Designing a minibinder against a bacterial TIGR02266 family protein

The site on this bacterial TIGR02266 family protein poses a mixed chemical problem. Loops rich in arginine and proline accompany strands bearing aliphatic and aromatic side chains, so a binder must accommodate both charged and greasy surfaces while making up for the water it displaces.

Target sequence: MSDGRPSRPLSDPHRRDPRRYRRRTVRVRVDYVSDTGAHRDTATTLGAGGVFVHTDRPLPRGTSLALRFRLPGGDRVHEIQGCVVWCRPASDAAAYAAGMGIRFTNPVAAAVLARDLRNLD

The starting minibinder has 89 residues: MIKVKLLKSLLDSVRKYLIKNEKDEITLTFKSKDGFILKIYYDFDEIEGKFEVIFTVIDPKGKAQAFETDIEFEESFINDVIVLLPYKQ

Predicted complex (target, then binder):
């Protein structure tokens, strides 16, 4: 077995599940705090396992964050710990928006979010 | 006949196509004259910053095996798929 995620059989190969987590395109304002300060930016992809935040100044990979946000139409303030797992730097020629992918690291908070995401439409 | 190098070249071309065209996913389907079917599904996970690849091999009797990895173009992963195909027949 190689390092990283090795290949593995799927339990039902005729039923396609192309994603482990449901991800949604969103426009959600996110407050987030790291060792270096507090920020507010817009999340553009949100799932039960993480979020992509659009920013021209992404934080470095490995940065721990505390995030706060509400879902559209919801009253709950989600407070979730996460870690930056990759960055897309700002580029005028890029096909994708600049930002950072954040993996949630608190499974209890992530489970509450997952439940609320299932209740969106 | 599918060889490891040809499959890697195809996968690299598909990845470049998805990036150039801002597409998150694609499914490719190939059928051998012996009745084997290979399906390749690509998906870019924007949160993790990785492509995920699922190979599904369906033999002529309809039995399917599928493999998933978020490690693109690893030779061991490609070899897991190749041994299921009848490239010698």
């Amino acid at each position: 077995m190689s390092d990283g995620r090795p290949s593995r059989p799927l339990s039902d190969p005729h039923r396609r599940d192309p994603r482990r987590y449901r991800r949604r395109t969103v426009r959600v304002r996110v407050d987030y705090v790291s060792d270096t300060g507090a920020h507010r930016d817009t999340a553009t992809t949100l799932g039960a396992g993480g979020v992509f935040v659009h920013t021209d100044r992404p934080l470095p990979r490995g940065t721990s964050l505390a995030l706060r946000f509400r879902l559209p139409g919801g009253d709950r303030v989600h407070e979730i710990q996460g870690c930056v797992v990759w960055c897309r730097p700002a580029s005028d020629a890029a096909a994708y928006a600049a930002g950072m992918g954040i993996r949630f690291t608190n499974p209890v908070a992530a489970a509450v979010l997952a439940r609320d995401l299932r209740n969106l439409d | 006949m599918i060889k490891v190098k040809l499959l890697k070249s195809l996968l690299d071309s598909v990845r470049k196509y998805l990036i150039k065209n801002e597409k998150d996913e694609i499914t490719l389907t190939f059928k051998s004259k012996d009745g084997f079917i290979l399906k390749i599904y690509y998906d870019f996970d924007e949160i993790e910053g990785k492509f995920e690849v699922i190979f599904t091999v369906i033999d002529p009797k309809g039995k399917a095996q599928a493999f998933e990895t978020d490690i693109e173009f690893e030779e061991s992963f490609i070899n897991d798929v190749i041994v299921l195909l009848p490239y010698k027949q």

All structures and changes in binding described here are computed predictions, and none has been checked by experiment. Each design is made from the best one so far, called the working design, and is compared with it. At first this is the starting sequence, which cannot be placed on the target with confidence.

Design 1. T69D is predicted to leave the binder about as sticky toward the target as before. The edit replaces a small hydroxyl-bearing side chain in binder strand 5 with a carboxylate. An acid might seem a natural partner for so many arginines, but neither version has a reliable pose, and the working design keeps threonine.

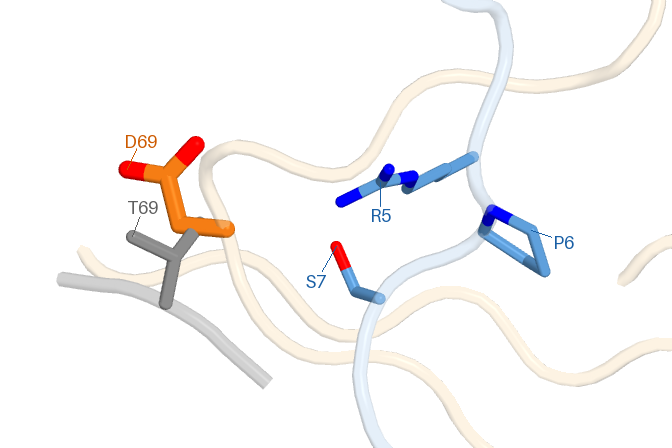
Close-up of T69D with target R5, P6 and S7, showing the old side chain in gray, the new one in orange and target residues in blue. The close-ups each come from a single predicted structure, whose polar contacts are dashed; the discussion ignores those that don't recur across predictions.

Design 2. With E68M, the binder likely ranks alongside the working design in predicted binding. This time strand 5 gives up a negative charge for a flexible, nonpolar side chain. Placement on the target remains uncertain, so there are no contacts to interpret, and the edit is set aside.

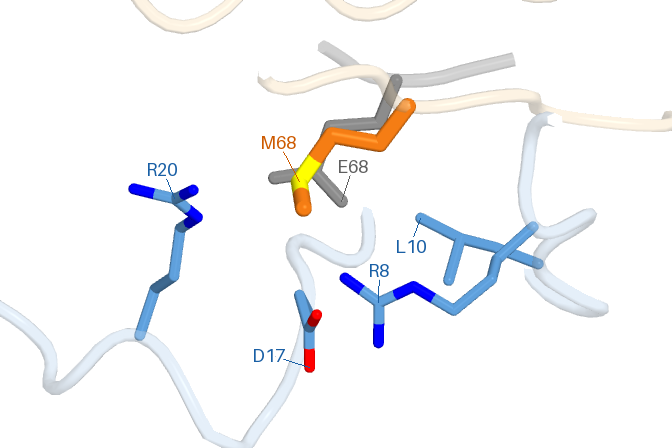
E68M, shown with target R8, L10, D17 and R20.

Design 3. For E48D, the prediction is weaker binding than the working design. Aspartate preserves the charge in this binder loop but shortens its reach by one methylene group. Reach may therefore matter, although without a dependable pose for either version this is only a guess. Glutamate stays.

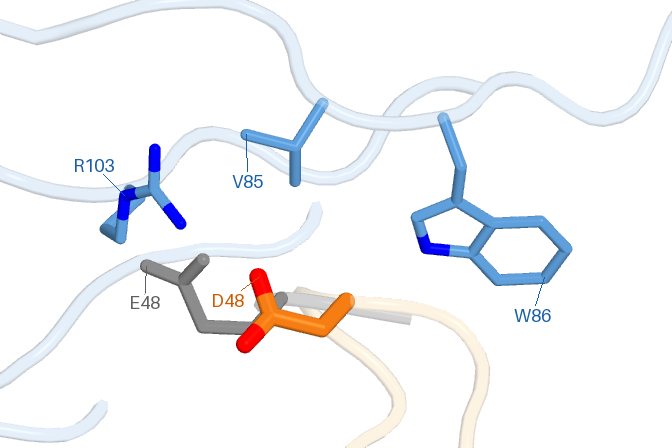
E48D, shown with target V85, W86 and R103.

Design 4. The Q65R mutant is expected to bind much as the working design does. A neutral amide in binder strand 5 becomes a long, positively charged side chain. The glutamine version has no trustworthy placement, and the arginine finds no lasting partner on the target. The edit is not kept.

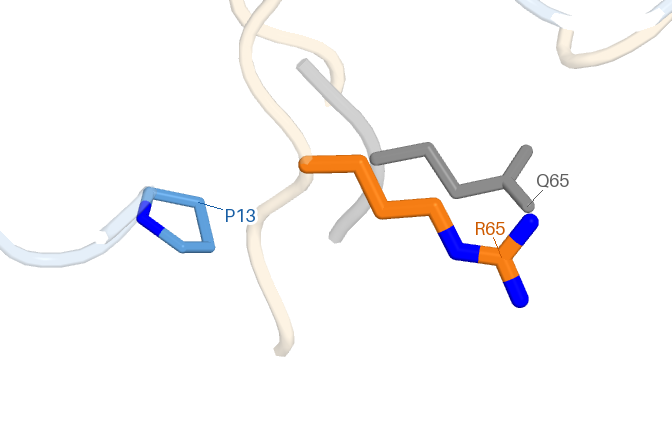
Q65R, shown with target P13.

Design 5. With E72P, the modelled association with the target seems to improve greatly. The binder now has a definable pose, yet the new proline in strand 5 only grazes target R5, so direct contact hardly explains the gain. Proline restricts backbone rotation, and here, just before helix 2, it may favor a shape that suits the target. Removing the glutamate could also contribute. E72P enters the working design.

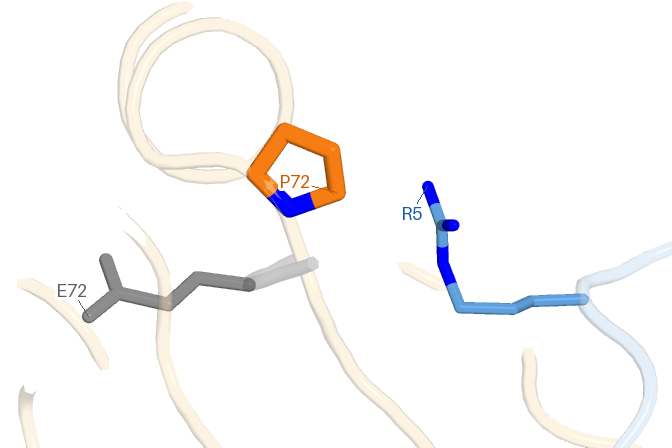
E72P with target R5, the old binder laid onto the new pose.

Design 6. F73Y is a predicted loss for binding. In binder helix 2, phenylalanine rests against target W86, whereas tyrosine keeps no consistent target contact. The pose shifts, bringing binder A64 against target H14 and breaking the backbone hydrogen bond between binder I82 and target R5. The added hydroxyl may be hard to accommodate where the plain ring fits. The working design retains F73.

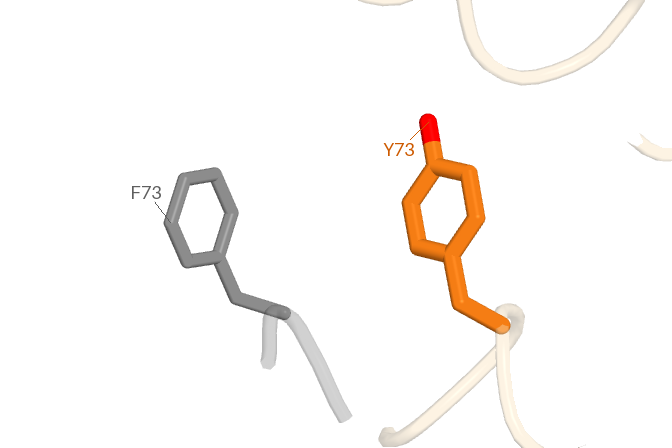
F73Y, with the old binder laid onto the new pose.

Design 7. L84E is predicted to make the binder stickier toward the target. Leucine in binder strand 6 offers a backbone hydrogen bond to target S7. Glutamate retains it, pairs its backbone with those of target R5 and S7, lies against G4 and hydrogen-bonds to S2, though it also approaches the like-charged target D3. Elsewhere, binder D43 gains a salt bridge to target R19 and binder P86 meets target P9, while binder Y41 leaves target R16. Fuller backbone pairing plausibly outweighs the costs, and L84E is carried forward.

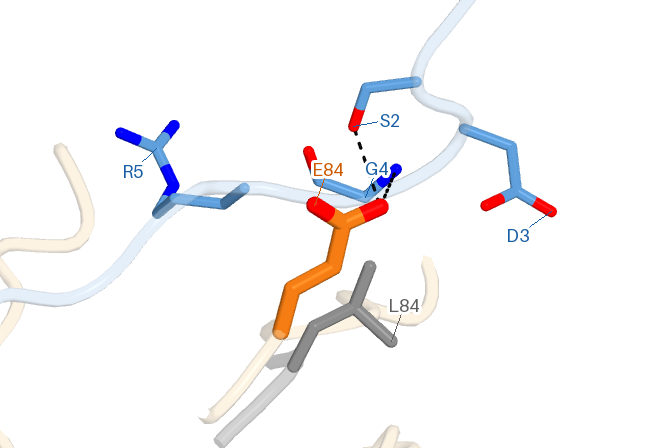
L84E, shown with target S2, D3, G4 and R5.

Design 8. With D70F, the binder is expected to rank level with the working design. Both residues at this strand 5 position make a backbone hydrogen bond to target R5, which may be why such different side chains are interchangeable. A salt bridge from binder E52 to target R19 disappears without evident cost. D70 stays.

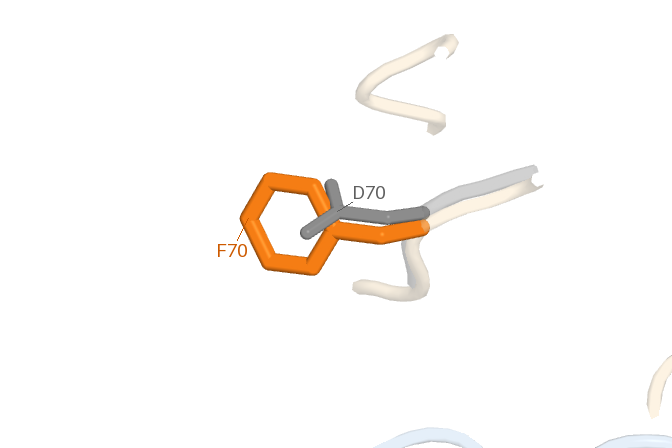
Close-up of the binder edit D70F.

Design 9. For F44L, the computed verdict is improved binding. Phenylalanine in binder strand 3 sits against target W86, while the smaller leucine only brushes target R23. Binder E52 switches its salt bridge from target R19 to R20, and binder D43 also loses its bridge to R19. These contacts do not clearly explain the gain, though less bulk may help the neighboring binder loop settle. F44L joins the working design.

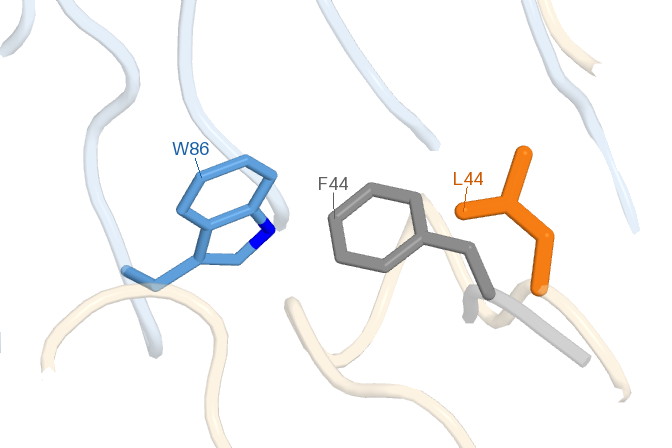
F44L, shown with target W86.

Design 10. The E84G mutant is predicted to bind far less avidly than the working design. Glutamate lies against target G4 and pairs with the backbone of R5 and S7, whereas glycine keeps only a glancing contact with S7. Binder D80 and I82 now bond to target R5 and S7, respectively, suggesting that the strand pairing has slipped. The bridge from binder E52 to target R20 also goes. Glycine's flexibility may hold strand 6 in place less well than either glutamate or leucine. E84 is retained.

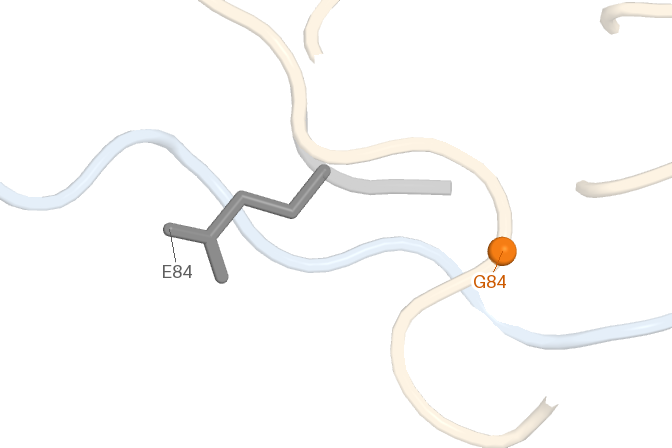
E84G, with the old binder laid onto the new pose.

Design 11. With E48P, the computed association seems to deteriorate sharply. The binder's loop glutamate forms a salt bridge with target R103, while proline merely skims target V85 and W86. Binder E46 and I47 also lose their backbone hydrogen bonds to W86, so proline probably distorts the loop as well as removing its charge. Together with E48D, this suggests a need for an acid with glutamate's reach. The edit is dropped.

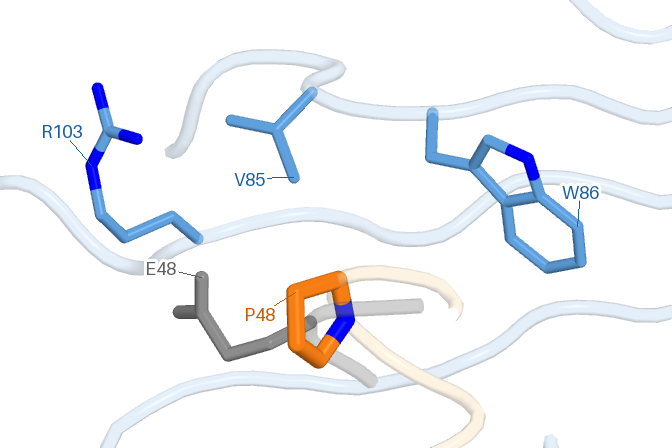
E48P, shown with target V85, W86 and R103.

Design 12. E52L is predicted to be roughly neutral for binding. Glutamate in binder strand 4 forms a salt bridge with target R20, and leucine has no persistent target contact. An ion pair can be worth little when water solvates the separated charges about as well, which may be the case here. The working design is unchanged.

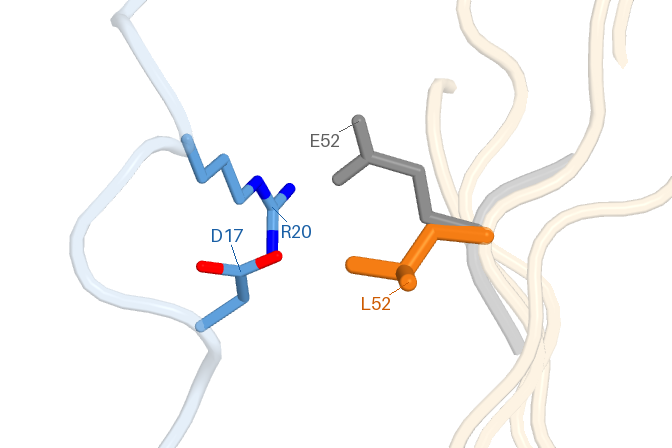
E52L, shown with target D17 and R20.

Design 13. E74Y leaves the modelled binder neither noticeably more nor less sticky. Binder helix 2 loses its salt bridge to target R61, and tyrosine finds no regular partner. Meanwhile, binder R15 hydrogen-bonds to target Y96 and binder K16 leans against it. Either these additions compensate or the bridge contributes little. The edit is not carried forward.

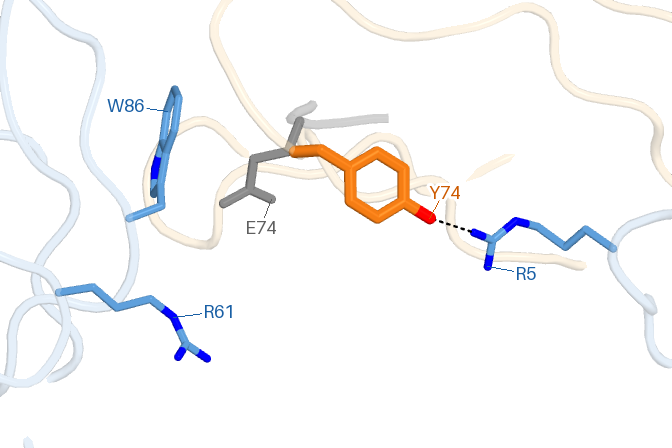
E74Y, shown with target R5, R61 and W86.

Design 14. With Q65H, the binder likely ranks below the working design in predicted binding. Glutamine in strand 5 lightly touches target P13, while histidine, like arginine earlier, makes no sustained contact. Binder D12 and K16 gain contacts with target Y96. These small changes leave the decline unexplained, and Q65 stays.

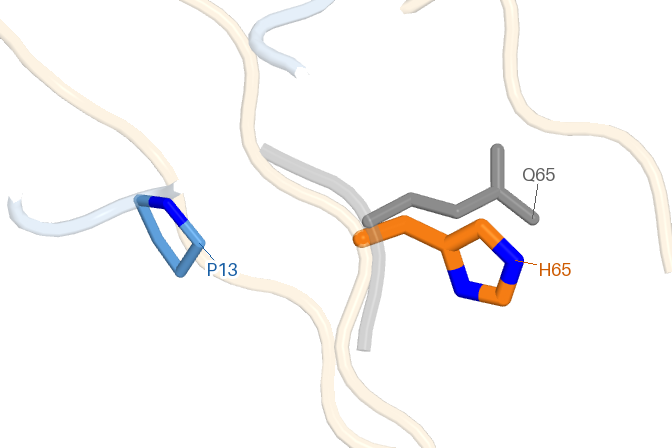
Q65H, shown with target P13.

Design 15. For I47K, the prediction is greatly weakened binding. The binder's loop isoleucine nestles among target R23, T45, G50 and V51, and its backbone hydrogen-bonds to target W86. With lysine, the binder can no longer be placed reliably. A likely reason is the cost of putting a positive charge into a snug site beside an arginine. The working design keeps I47.

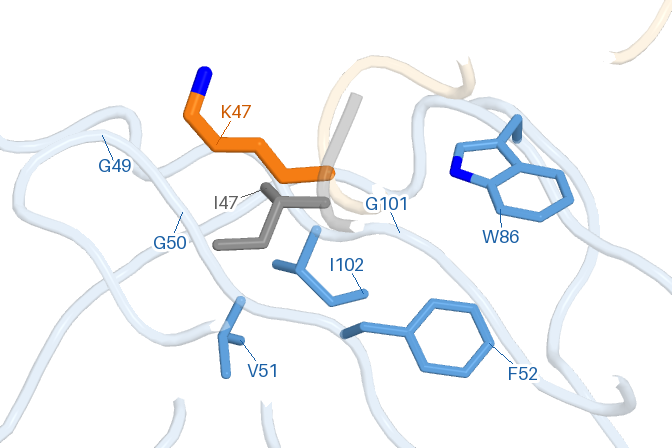
I47K, shown with target G49, G50, V51, F52, W86, G101 and I102.

Design 16. The D70E mutant is expected to bind about as avidly as the working design. Lengthening this strand 5 acid preserves its backbone hydrogen bond to target R5. Aspartate, phenylalanine and glutamate all fare similarly, supporting the inference that this position acts through its main chain. The edit is set aside.

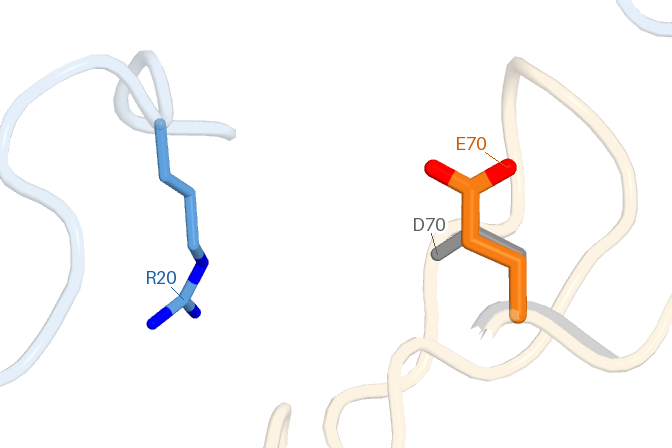
D70E, shown with target R20.

Design 17. With P86F, the predicted association seems to worsen greatly. Proline in this binder loop rests on target P9, but phenylalanine holds no stable contact. Binder T69 and I82 lose their packing against target R5 and G4, respectively, and binder E46 trades a hydrogen bond to target T45 for contact with W86. Binder R15 also nears the like-charged target R88. Such scattered changes suggest that the compact, rigid proline helps align the wider interface. P86 stays.

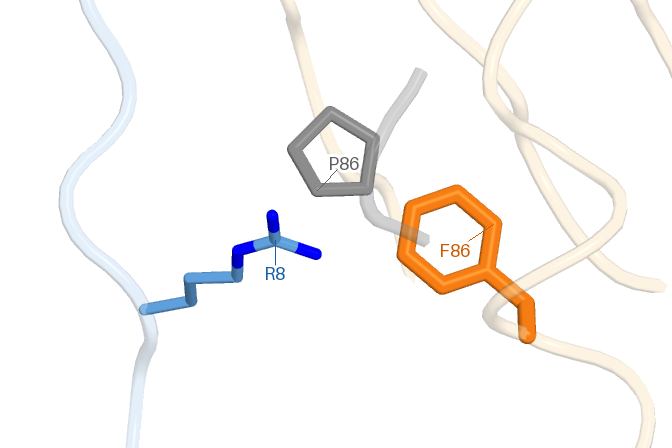
P86F with target R8, the old binder laid onto the new pose.

Design 18. I47R is a large predicted loss for binding. Arginine in this binder loop still touches target R23, T45, G50 and V51, but it loses isoleucine's backbone hydrogen bond to target W86 and brings positive charge close to R23. As with lysine, a long cation seems poorly suited to this site, even when it reaches the same neighbors. The edit is discarded.

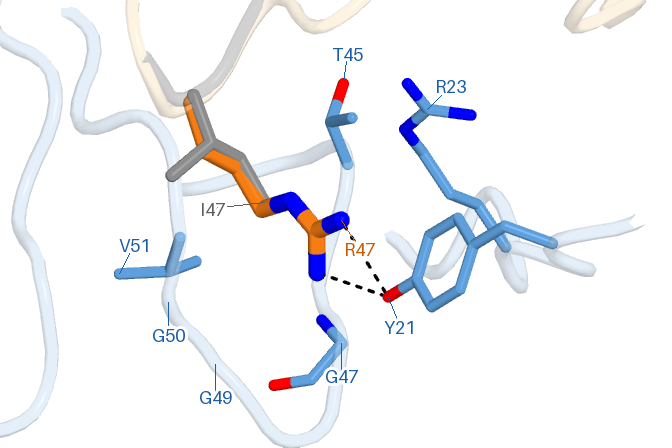
I47R, shown with target Y21, R23, T45, G47, G49, G50 and V51.

The best design overall is F44L+E72P+L84E, reached in design 9 and predicted to bind far better than the start.

Final sequence: MIKVKLLKSLLDSVRKYLIKNEKDEITLTFKSKDGFILKIYYDLDEIEGKFEVIFTVIDPKGKAQAFETDIPFEESFINDVIVELPYKQ

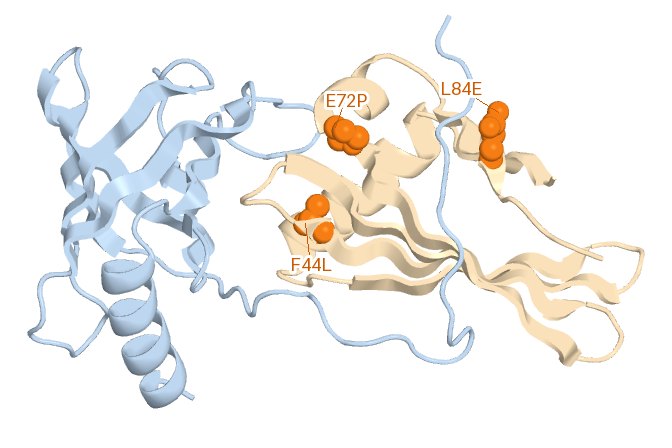
The whole final complex, with the target in pale blue, the binder in pale orange and the side chains that differ from the start as orange spheres.

The predictions favor a binder that engages two parts of this target. At the target's strands, they favor a branched, nonpolar isoleucine at binder position 47 and a glutamate at 48 that reaches target R103. Binder E46 adds a salt bridge to target R88, although no edit tests it. Phenylalanine is preferred to tyrosine at binder position 73, against target W86, and leucine to phenylalanine at 44.

Along the target's N-terminal loop, the predictions favor backbone pairing with binder strands 5 and 6. Glutamate at binder position 84 supports this better than leucine or glycine. Proline is favored at binder position 72, perhaps for its shape, and at 86, where it meets target P9.

The binder edits to avoid are a positive charge at 47, a shorter acid or proline at 48, glycine at 84, phenylalanine at 86 and, for unclear reasons, histidine at 65. Positions 52, 70 and 74 each tolerate losing their acid. Despite the target's many arginines, then, the predictions favor negative charge at particular places, together with close nonpolar packing and well-aligned backbone hydrogen bonds.